How does an antibody hold a surface where greasy side chains lie among charges and exposed loop backbone? Burying the grease is favorable, but any polar group covered along the way needs a new partner. That is the problem posed by this site on endoribonuclease YbeY from the Parcubacteria group.

The target sequence is: MLTIDLSGRPPRGVTADSMQKLTVAAFRMAGGIGDVHVTFSVVDDRTMMGLNFRHRGVKGTTDVLSFAYGTDKDGWPEPDRDGSHKLLGEIVISRPQVSRQAKKIGRTVADEFSVMVVHGVLHLMGYDHATRWQEDEMFGLQHEILMSQRIIFHP

The starting antibody Fv is: VH: EVQLVESGGGLVQPGGSLRLSCAASGFTFGLAYMHWVRQAPGKGLEWVAYIKVSDGDTYYADSVKGRFTISADTSKNTAYLQMNSLRAEDTAVYYCARAGLVFYRGIPPLQVLVYWGQGTLVTVSS VL: DIQMTQSPSSLSASVGDRVTITCRASQSIYDYLAWYQQKPGKAPKLLIYSASDLYSGVPSRFSGSRSGTDFTLTISSLQPEDFATYYCQQYSSNPLTFGQGTKVEIK

In silico complex, binder last:
Amino acid sequence: MLTIDLSGRPPRGVTADSMQKLTVAAFRMAGGIGDVHVTFSVVDDRTMMGLNFRHRGVKGTTDVLSFAYGTDKDGWPEPDRDGSHKLLGEIVISRPQVSRQAKKIGRTVADEFSVMVVHGVLHLMGYDHATRWQEDEMFGLQHEILMSQRIIFHP
Amino acid sequence: EVQLVESGGGLVQPGGSLRLSCAASGFTFGLAYMHWVRQAPGKGLEWVAYIKVSDGDTYYADSVKGRFTISADTSKNTAYLQMNSLRAEDTAVYYCARAGLVFYRGIPPLQVLVYWGQGTLVTVSS
Amino acid sequence: DIQMTQSPSSLSASVGDRVTITCRASQSIYDYLAWYQQKPGKAPKLLIYSASDLYSGVPSRFSGSRSGTDFTLTISSLQPEDFATYYCQQYSSNPLTFGQGTKVEIK
Repeated sequence: MLTIDLSGRPPRGVTADSMQKLTVAAFRMAGGIGDVHVTFSVVDDRTMMGLNFRHRGVKGTTDVLSFAYGTDKDGWPEPDRDGSHKLLGEIVISRPQVSRQAKKIGRTVADEFSVMVVHGVLHLMGYDHATRWQEDEMFGLQHEILMSQRIIFHP
Repeated sequence: EVQLVESGGGLVQPGGSLRLSCAASGFTFGLAYMHWVRQAPGKGLEWVAYIKVSDGDTYYADSVKGRFTISADTSKNTAYLQMNSLRAEDTAVYYCARAGLVFYRGIPPLQVLVYWGQGTLVTVSS
Repeated sequence: DIQMTQSPSSLSASVGDRVTITCRASQSIYDYLAWYQQKPGKAPKLLIYSASDLYSGVPSRFSGSRSGTDFTLTISSLQPEDFATYYCQQYSSNPLTFGQGTKVEIK
């Protein structure tokens, strides 16, 4: 069974349960098998700017960062190592940045946040968007996963 | 539901060519790892090749290297196995499979063969 | 290439028997071993991955274990639907390689 931990407050219309369902859908549709655990942290821009600089060397905020298990011992703390679930990693999402992006593109904040959840999970699974081709394929996957979870996107 | 449907098998002369297709549905094909596995009549399983659809990276068994080409077309959600210079020992049922990804600490994900098609028979005989 | 040596090549058993199949890797593959079941005319079906983890929907009478490079598939109480051929497969490194198979037949 895939499980999540959530710290911080997701936007209105998004619950821990909806995030777990979305995370499960993304993980399984992208080919993941087995029982894994994902930690989510919903943060402000100040916290995100600090993390973005410390781990990517980039000044400023961003919408989502992901930290795969075992990638950096001096970076993001591991939430639990006591063994019944394999930690896939941690996903950090800036609620203010997501809110701004949602307004700019005419999407609800809940829907944009859900896109970031899927994006973070795919990143933890090693799906990289360093090239334009990889970015287009990842966007297509995100769309398919979001459509499969109609309860989030149903008008 | 994941479905894989192979086609293109048949009878072919030694030295001939054949292209197998694996039509896929129920998952995101563009990020899949797609495999071909064959089984000669009355024999065991032999892995043939795989493709990482997202970047086109491929691997082949030594027995088919240089003769077989695995490819994928994301617009058709279809993997292919182009088989050239066919030999009698290539006679087998050819299965396509989609990998499941298993995550382990400190290494890239590894692949197990979770979803299989029903296979298509290739007979190489004069 | 990593060679997988599977034994026995065949065995006969009765319903209710405990069945044990072994598989040896030619070098260390850690826990990166899967077991498959195949019935005549059908595609293989994943039973176990990571040496001992049951795939979803697989009955609990199936179990796997590892000791070094030796791997074991155990069926604790054989059922009529378990008469099949079983294959181990390493997925530690390319090329992926299978054992030769073990046919489990009705006695």

Every structure and binding effect here is a computed estimate, and none has been measured. Numbering runs sequentially along each chain. Antibody residues are marked heavy or light, and all others belong to the target.

At the start, heavy CDR-H3 does much of the work: heavy L101 pairs its backbone with G31 and I33, while heavy F103 rests against F27, L88 and M125. Each round alters the template, the best design so far.

## Round 1

Do heavy R105→E and light D31→N gain or lose affinity? They are predicted to lose a great deal. Heavy R105, in CDR-H3, grazes Y69 and E78, while light D31 has no steady contact. A glutamate might be repelled by E78, but the variant has no reliable pose to confirm this.

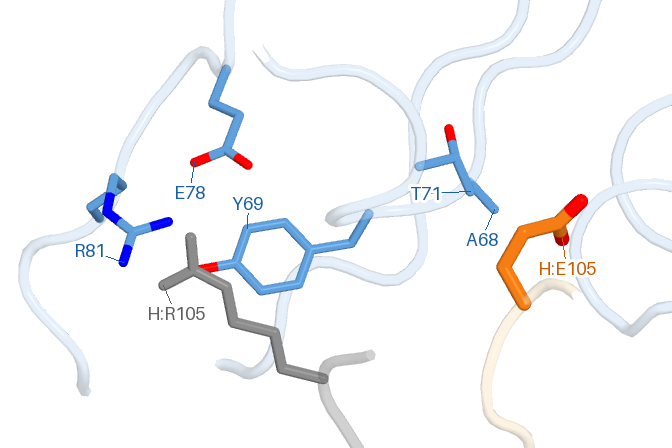
Heavy R105→E overlaid on the earlier pose near Y69 and E78, with the old side chain gray, the new one orange and target residues blue. These views use one predicted model apiece and draw its polar contacts as dashes; the text goes by what most predictions agree on, which may be fewer bonds.

## Round 2

What happens to binding with heavy L101→Q and heavy R105→W? It probably deteriorates sharply. Glutamine replaces the leucine lying against G31, and tryptophan brings a rigid ring toward Y69. Either could disturb CDR-H3, but no convincing complex emerges.

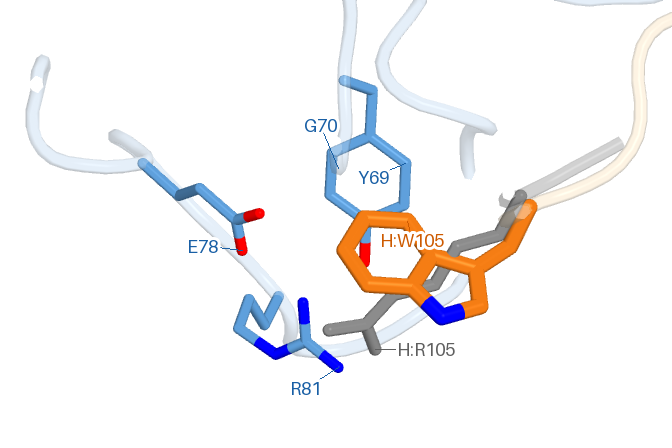
Heavy R105→W overlaid on the earlier pose near Y69, E78 and R81.

## Round 3

Would you expect heavy R105→V and heavy I107→Q to destabilise the complex? No, it is likely stabilised. Valine settles against Y69, which arginine only brushed, suggesting that a compact nonpolar group suits this spot. Heavy 107 makes no steady contact either way, and heavy T28 slips off L141. Both changes enter the template.

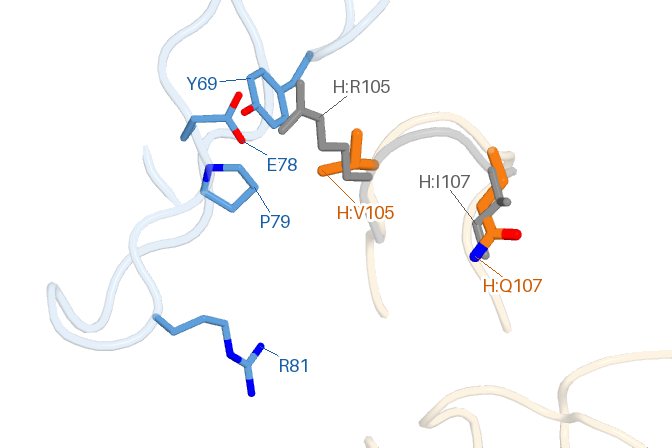
Heavy R105→V and I107→Q, with Y69, E78, P79 and R81.

## Round 4

Does affinity rise or fall with heavy S54→W and light Y30→N? It is predicted to rise. In CDR-H2, serine touched only Y127. Tryptophan also covers Q134, E137, M138 and L141 and hydrogen-bonds to the D128 backbone. A broad ring with its own donor plausibly suits this mixed surface, though light 30, which stays out of contact, may contribute indirectly. Heavy T28 regains L141 as heavy V105 leaves Y69. Both changes are kept.

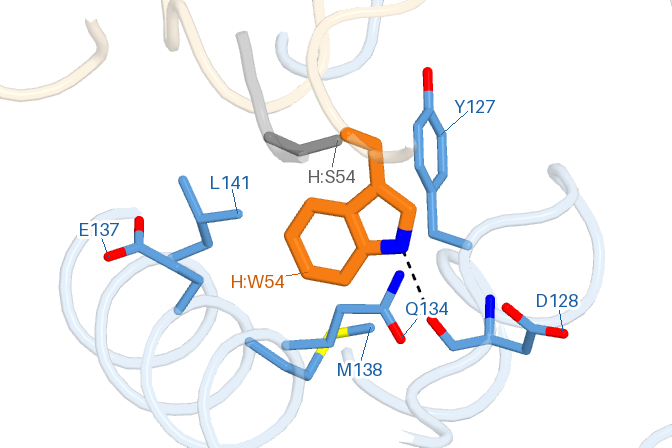
Heavy S54→W among Y127, D128, Q134, E137, M138 and L141.

## Round 5

How does binding respond to heavy G106→S and light D53→S? It probably weakens greatly. Light D53, in CDR-L2, gives up a salt bridge to K86, while heavy S106 merely skims G70. Heavy W54 also loses its hold on D128, E137 and M138. The missing charge pair or a stiffer CDR-H3 could be responsible.

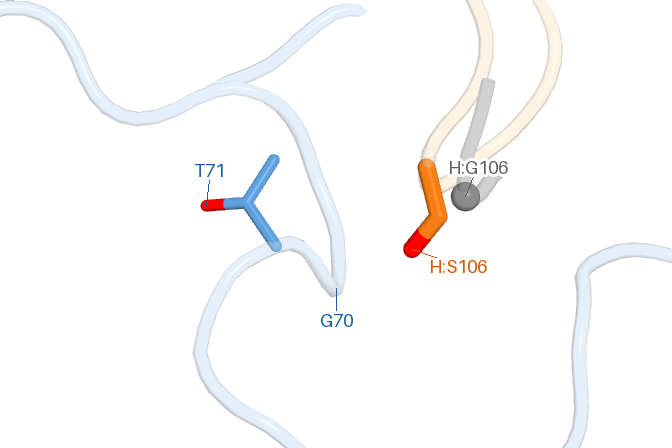
Heavy G106→S near G70 and T71, with the old binder overlaid on the new pose.

## Round 6

Would heavy T28→P and heavy P109→M unsettle the complex? Yes, it is likely much less stable. Methionine gains contact with M125, but proline in CDR-H1 loosens the contact with L141. The pose shifts, and heavy W54 lets go of D128, E137 and M138. Adding and removing prolines may reshape both loops.

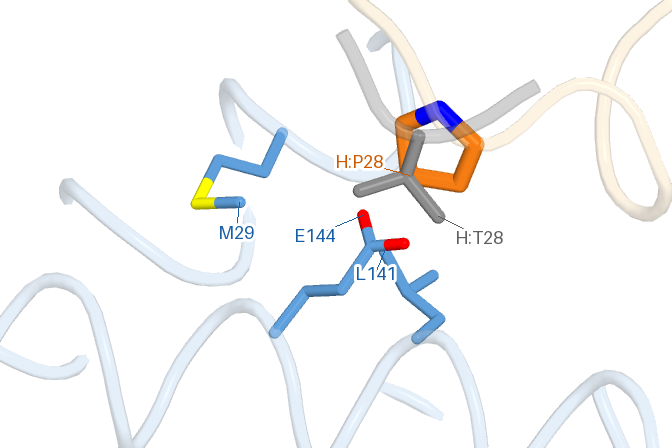
Heavy T28→P beside M29, L141 and E144.

## Round 7

Is affinity gained or lost with heavy L31→Y and heavy F103→I? A large loss is predicted. In CDR-H1, leucine touched A30, Y127 and L141. Tyrosine trades A30 for E137 and M138, hydrogen-bonding to their backbones. Isoleucine, however, fails to reach M125 as phenylalanine did. That gap may outweigh the additions, although the tyrosine could carry its own cost.

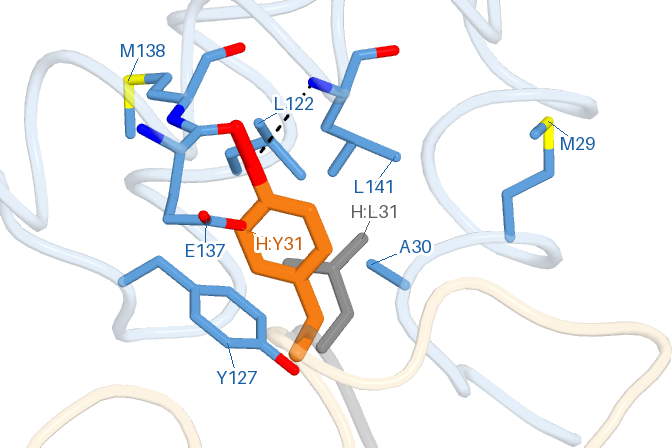
Heavy L31→Y near Y127, E137, M138 and L141.

## Round 8

What becomes of binding with heavy L31→M and heavy D55→S? It probably stays level. Methionine keeps Y127 and L141 and exchanges A30 for M138, apparently a fair swap of nonpolar contacts. Heavy D55, in CDR-H2, had only a glancing touch on Q134 to lose. The template stands.

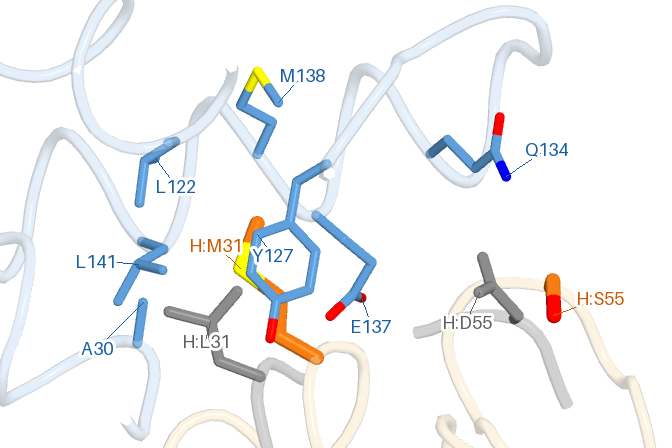
Heavy L31→M and D55→S, with Y127, Q134, M138 and L141.

## Round 9

Should heavy G100→Q and heavy G106→Q destabilise the complex? Yes, severely, according to the prediction. Heavy G100 lies beside G31 and I33, and heavy G106 beside Y69 and G70. Glycine permits tight turns and close approaches that glutamine may prevent, though no dependable pose remains to inspect.

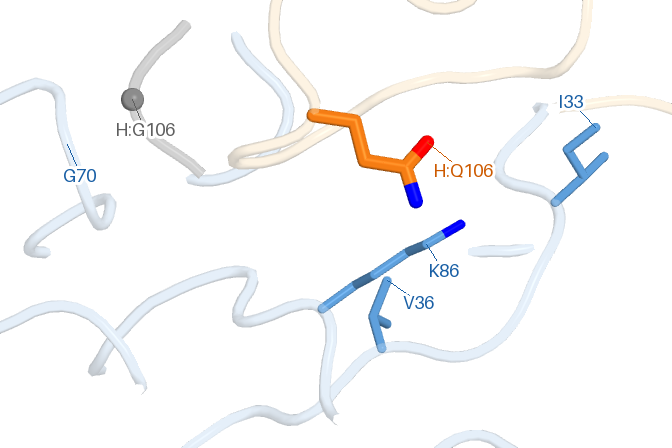
Heavy G106→Q overlaid on the earlier pose near G70 and K86.

## Round 10

Do heavy G100→L and heavy G106→Y add affinity or subtract it? The computed affinity falls steeply. Leucine does press against G31 and I33, while tyrosine hardly engages Y69 and G70. Yet the pose moves, separating heavy L101's side chain from G31 and heavy V105 from P79. Added bulk seems to displace existing contacts.

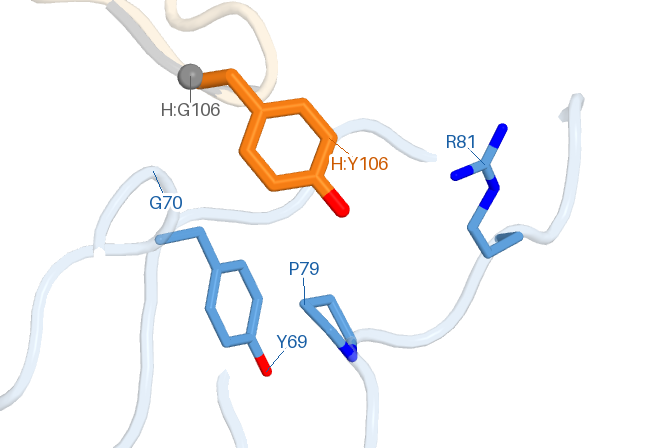
Heavy G106→Y near Y69, G70 and P79.

## Round 11

What happens to binding with heavy L31→G and heavy L101→K? It probably becomes far weaker. Both positions keep their backbone hydrogen bonds, but heavy 31 loses its side-chain contacts with A30, Y127 and L141, and heavy 101 no longer nestles against G31. Heavy W54 loosens too. Backbone pairing alone appears insufficient.

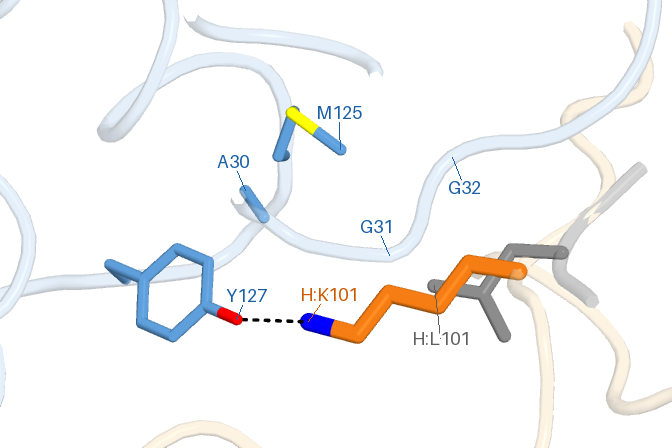
Heavy L101→K near A30, G31 and M125.

## Round 12

Would you expect heavy D55→E and light Y49→F to destabilise the complex? No, stability likely stays the same. Glutamate remains peripheral, brushing G126 and Q134. At light 49, a framework position, phenylalanine still covers I33 and also touches G34, so the ring seems to matter more than the hydroxyl. Neither change is adopted.

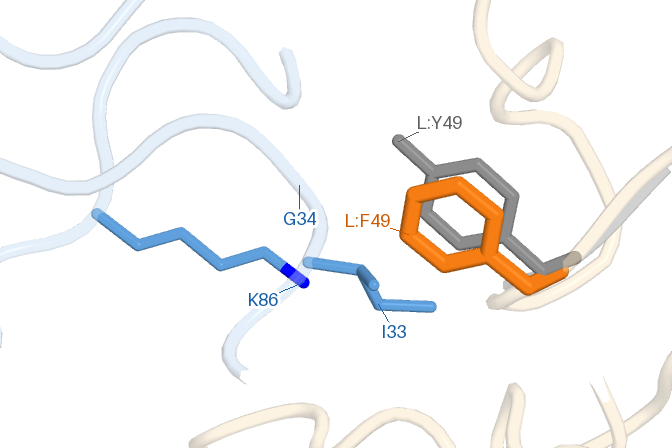
Light Y49→F beside I33, G34 and K86.

## Round 13

Do heavy G100→P and heavy L101→S gain or lose affinity? A major loss is predicted, with no trustworthy pose. Proline restricts the backbone just where it must pair with G31 and I33, and serine removes leucine's nonpolar surface. Either might undo that pairing.

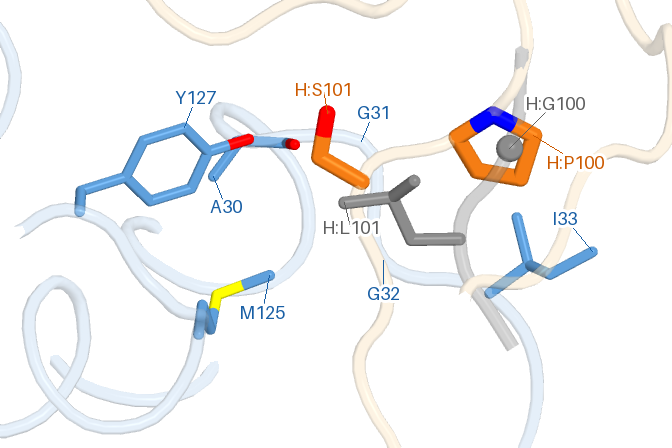
Heavy G100→P and L101→S overlaid on the earlier pose near G31, G32 and I33.

## Round 14

How does binding fare with heavy Y33→H and light D53→F? It probably deteriorates greatly. Heavy 33, in CDR-H1, loses a faint touch on Y127, light 53 loses its salt bridge to K86, and the pose shifts. As in round 5, the charge pair is a suspect, but it again disappears alongside another change.

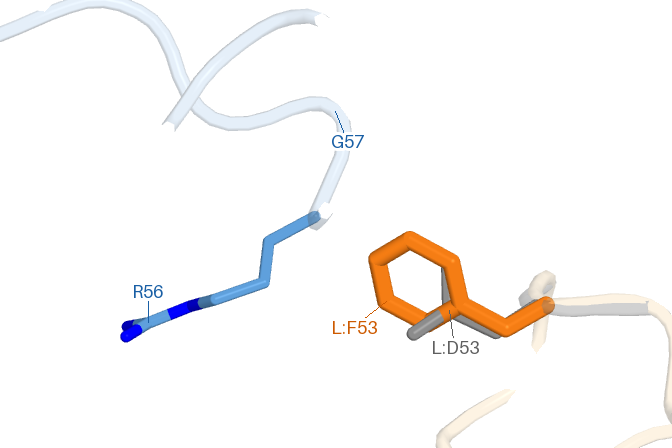
Light D53→F near R56 and G57, with the old binder overlaid on the new pose.

## Round 15

Would heavy G100→T and heavy F103→L weaken the complex? Yes, it is likely strongly destabilised, and its pose is uncertain. Threonine may crowd the approach to G31 and I33, while leucine may be too small to span F27, L88 and M125.

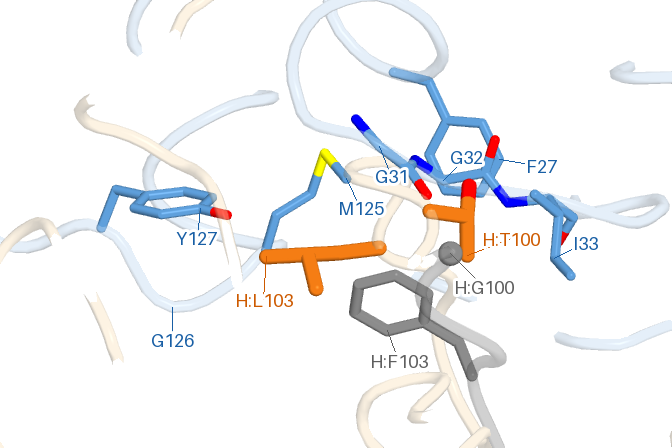
Heavy G100→T and F103→L overlaid on the earlier pose near F27, G31, I33 and M125.

## Round 16

Does affinity rise or fall with heavy L31→F and light Y32→R? It is predicted to rise. Phenylalanine gives up A30 but keeps Y127 and L141 and extends to E137 and M138. Heavy V105 regains Y69, while light 32 makes no steady contact before or after. The ring is the likelier contributor. Tyrosine reached the same residues in round 7, but brought a hydroxyl and came without heavy F103. Both changes join the template.

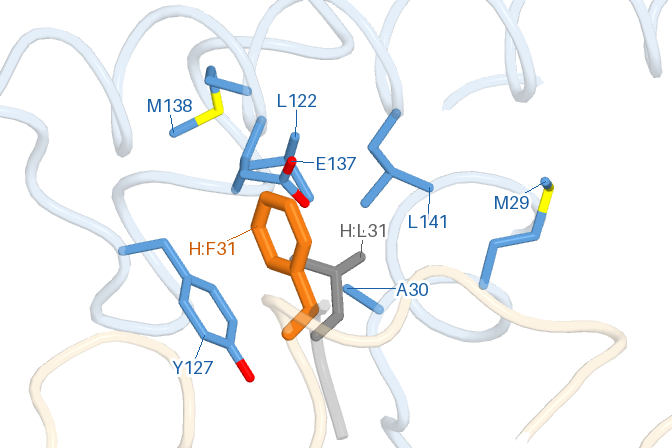
Heavy L31→F near Y127, E137, M138 and L141.

## Round 17

What happens to binding with heavy F31→N and heavy Y104→F? It probably collapses, and no credible pose is found. Small, polar asparagine is unlikely to replace the ring against Y127, M138 and L141. Heavy Y104, which lay against K86, also loses its hydroxyl, so the cause remains open.

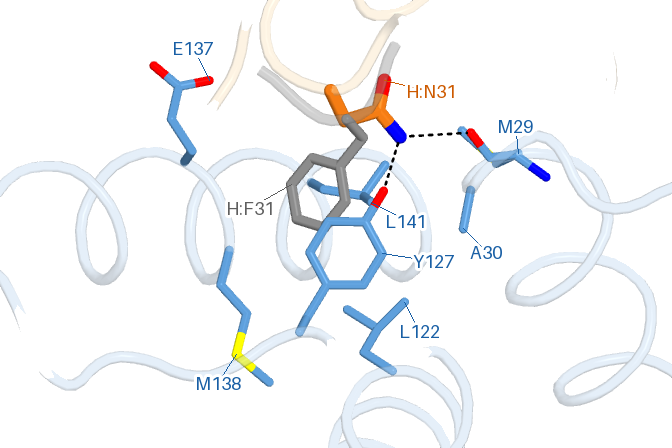
Heavy F31→N overlaid on the earlier pose near Y127, M138 and L141.

## What the target asks for

The best design comes from round 16 and is predicted to bind far better than the start. It carries heavy L31→F, S54→W, R105→V and I107→Q, with light Y30→N and Y32→R.

Its sequence is: VH: EVQLVESGGGLVQPGGSLRLSCAASGFTFGFAYMHWVRQAPGKGLEWVAYIKVWDGDTYYADSVKGRFTISADTSKNTAYLQMNSLRAEDTAVYYCARAGLVFYVGQPPLQVLVYWGQGTLVTVSS VL: DIQMTQSPSSLSASVGDRVTITCRASQSINDRLAWYQQKPGKAPKLLIYSASDLYSGVPSRFSGSRSGTDFTLTISSLQPEDFATYYCQQYSSNPLTFGQGTKVEIK

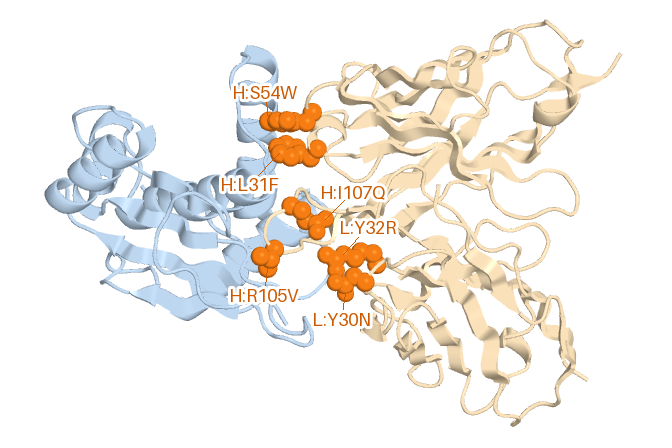
The final complex, with the target pale blue, the binder pale orange and side chains that differ from the start as orange spheres.

The predictions favor large rings over the patch around Y127, E137 and M138: phenylalanine at heavy 31, reaching L141, and tryptophan at heavy 54, reaching W133 and bonding to the D128 backbone. In CDR-H3, they favor heavy L101 paired with G31 and I33, heavy F103 across F27, L88 and M125, and a compact valine at heavy 105 against Y69 and P79. I33 wants nonpolar cover from heavy V102, V112 and V114 and a ring at light 49.

They disfavor replacing the glycines at heavy 100 and 106, placing small or polar side chains at heavy 31 or 101, shrinking heavy F103, rearranging the loop prolines and removing the charge from light 53. Because the changes came in pairs, each preference remains an inference.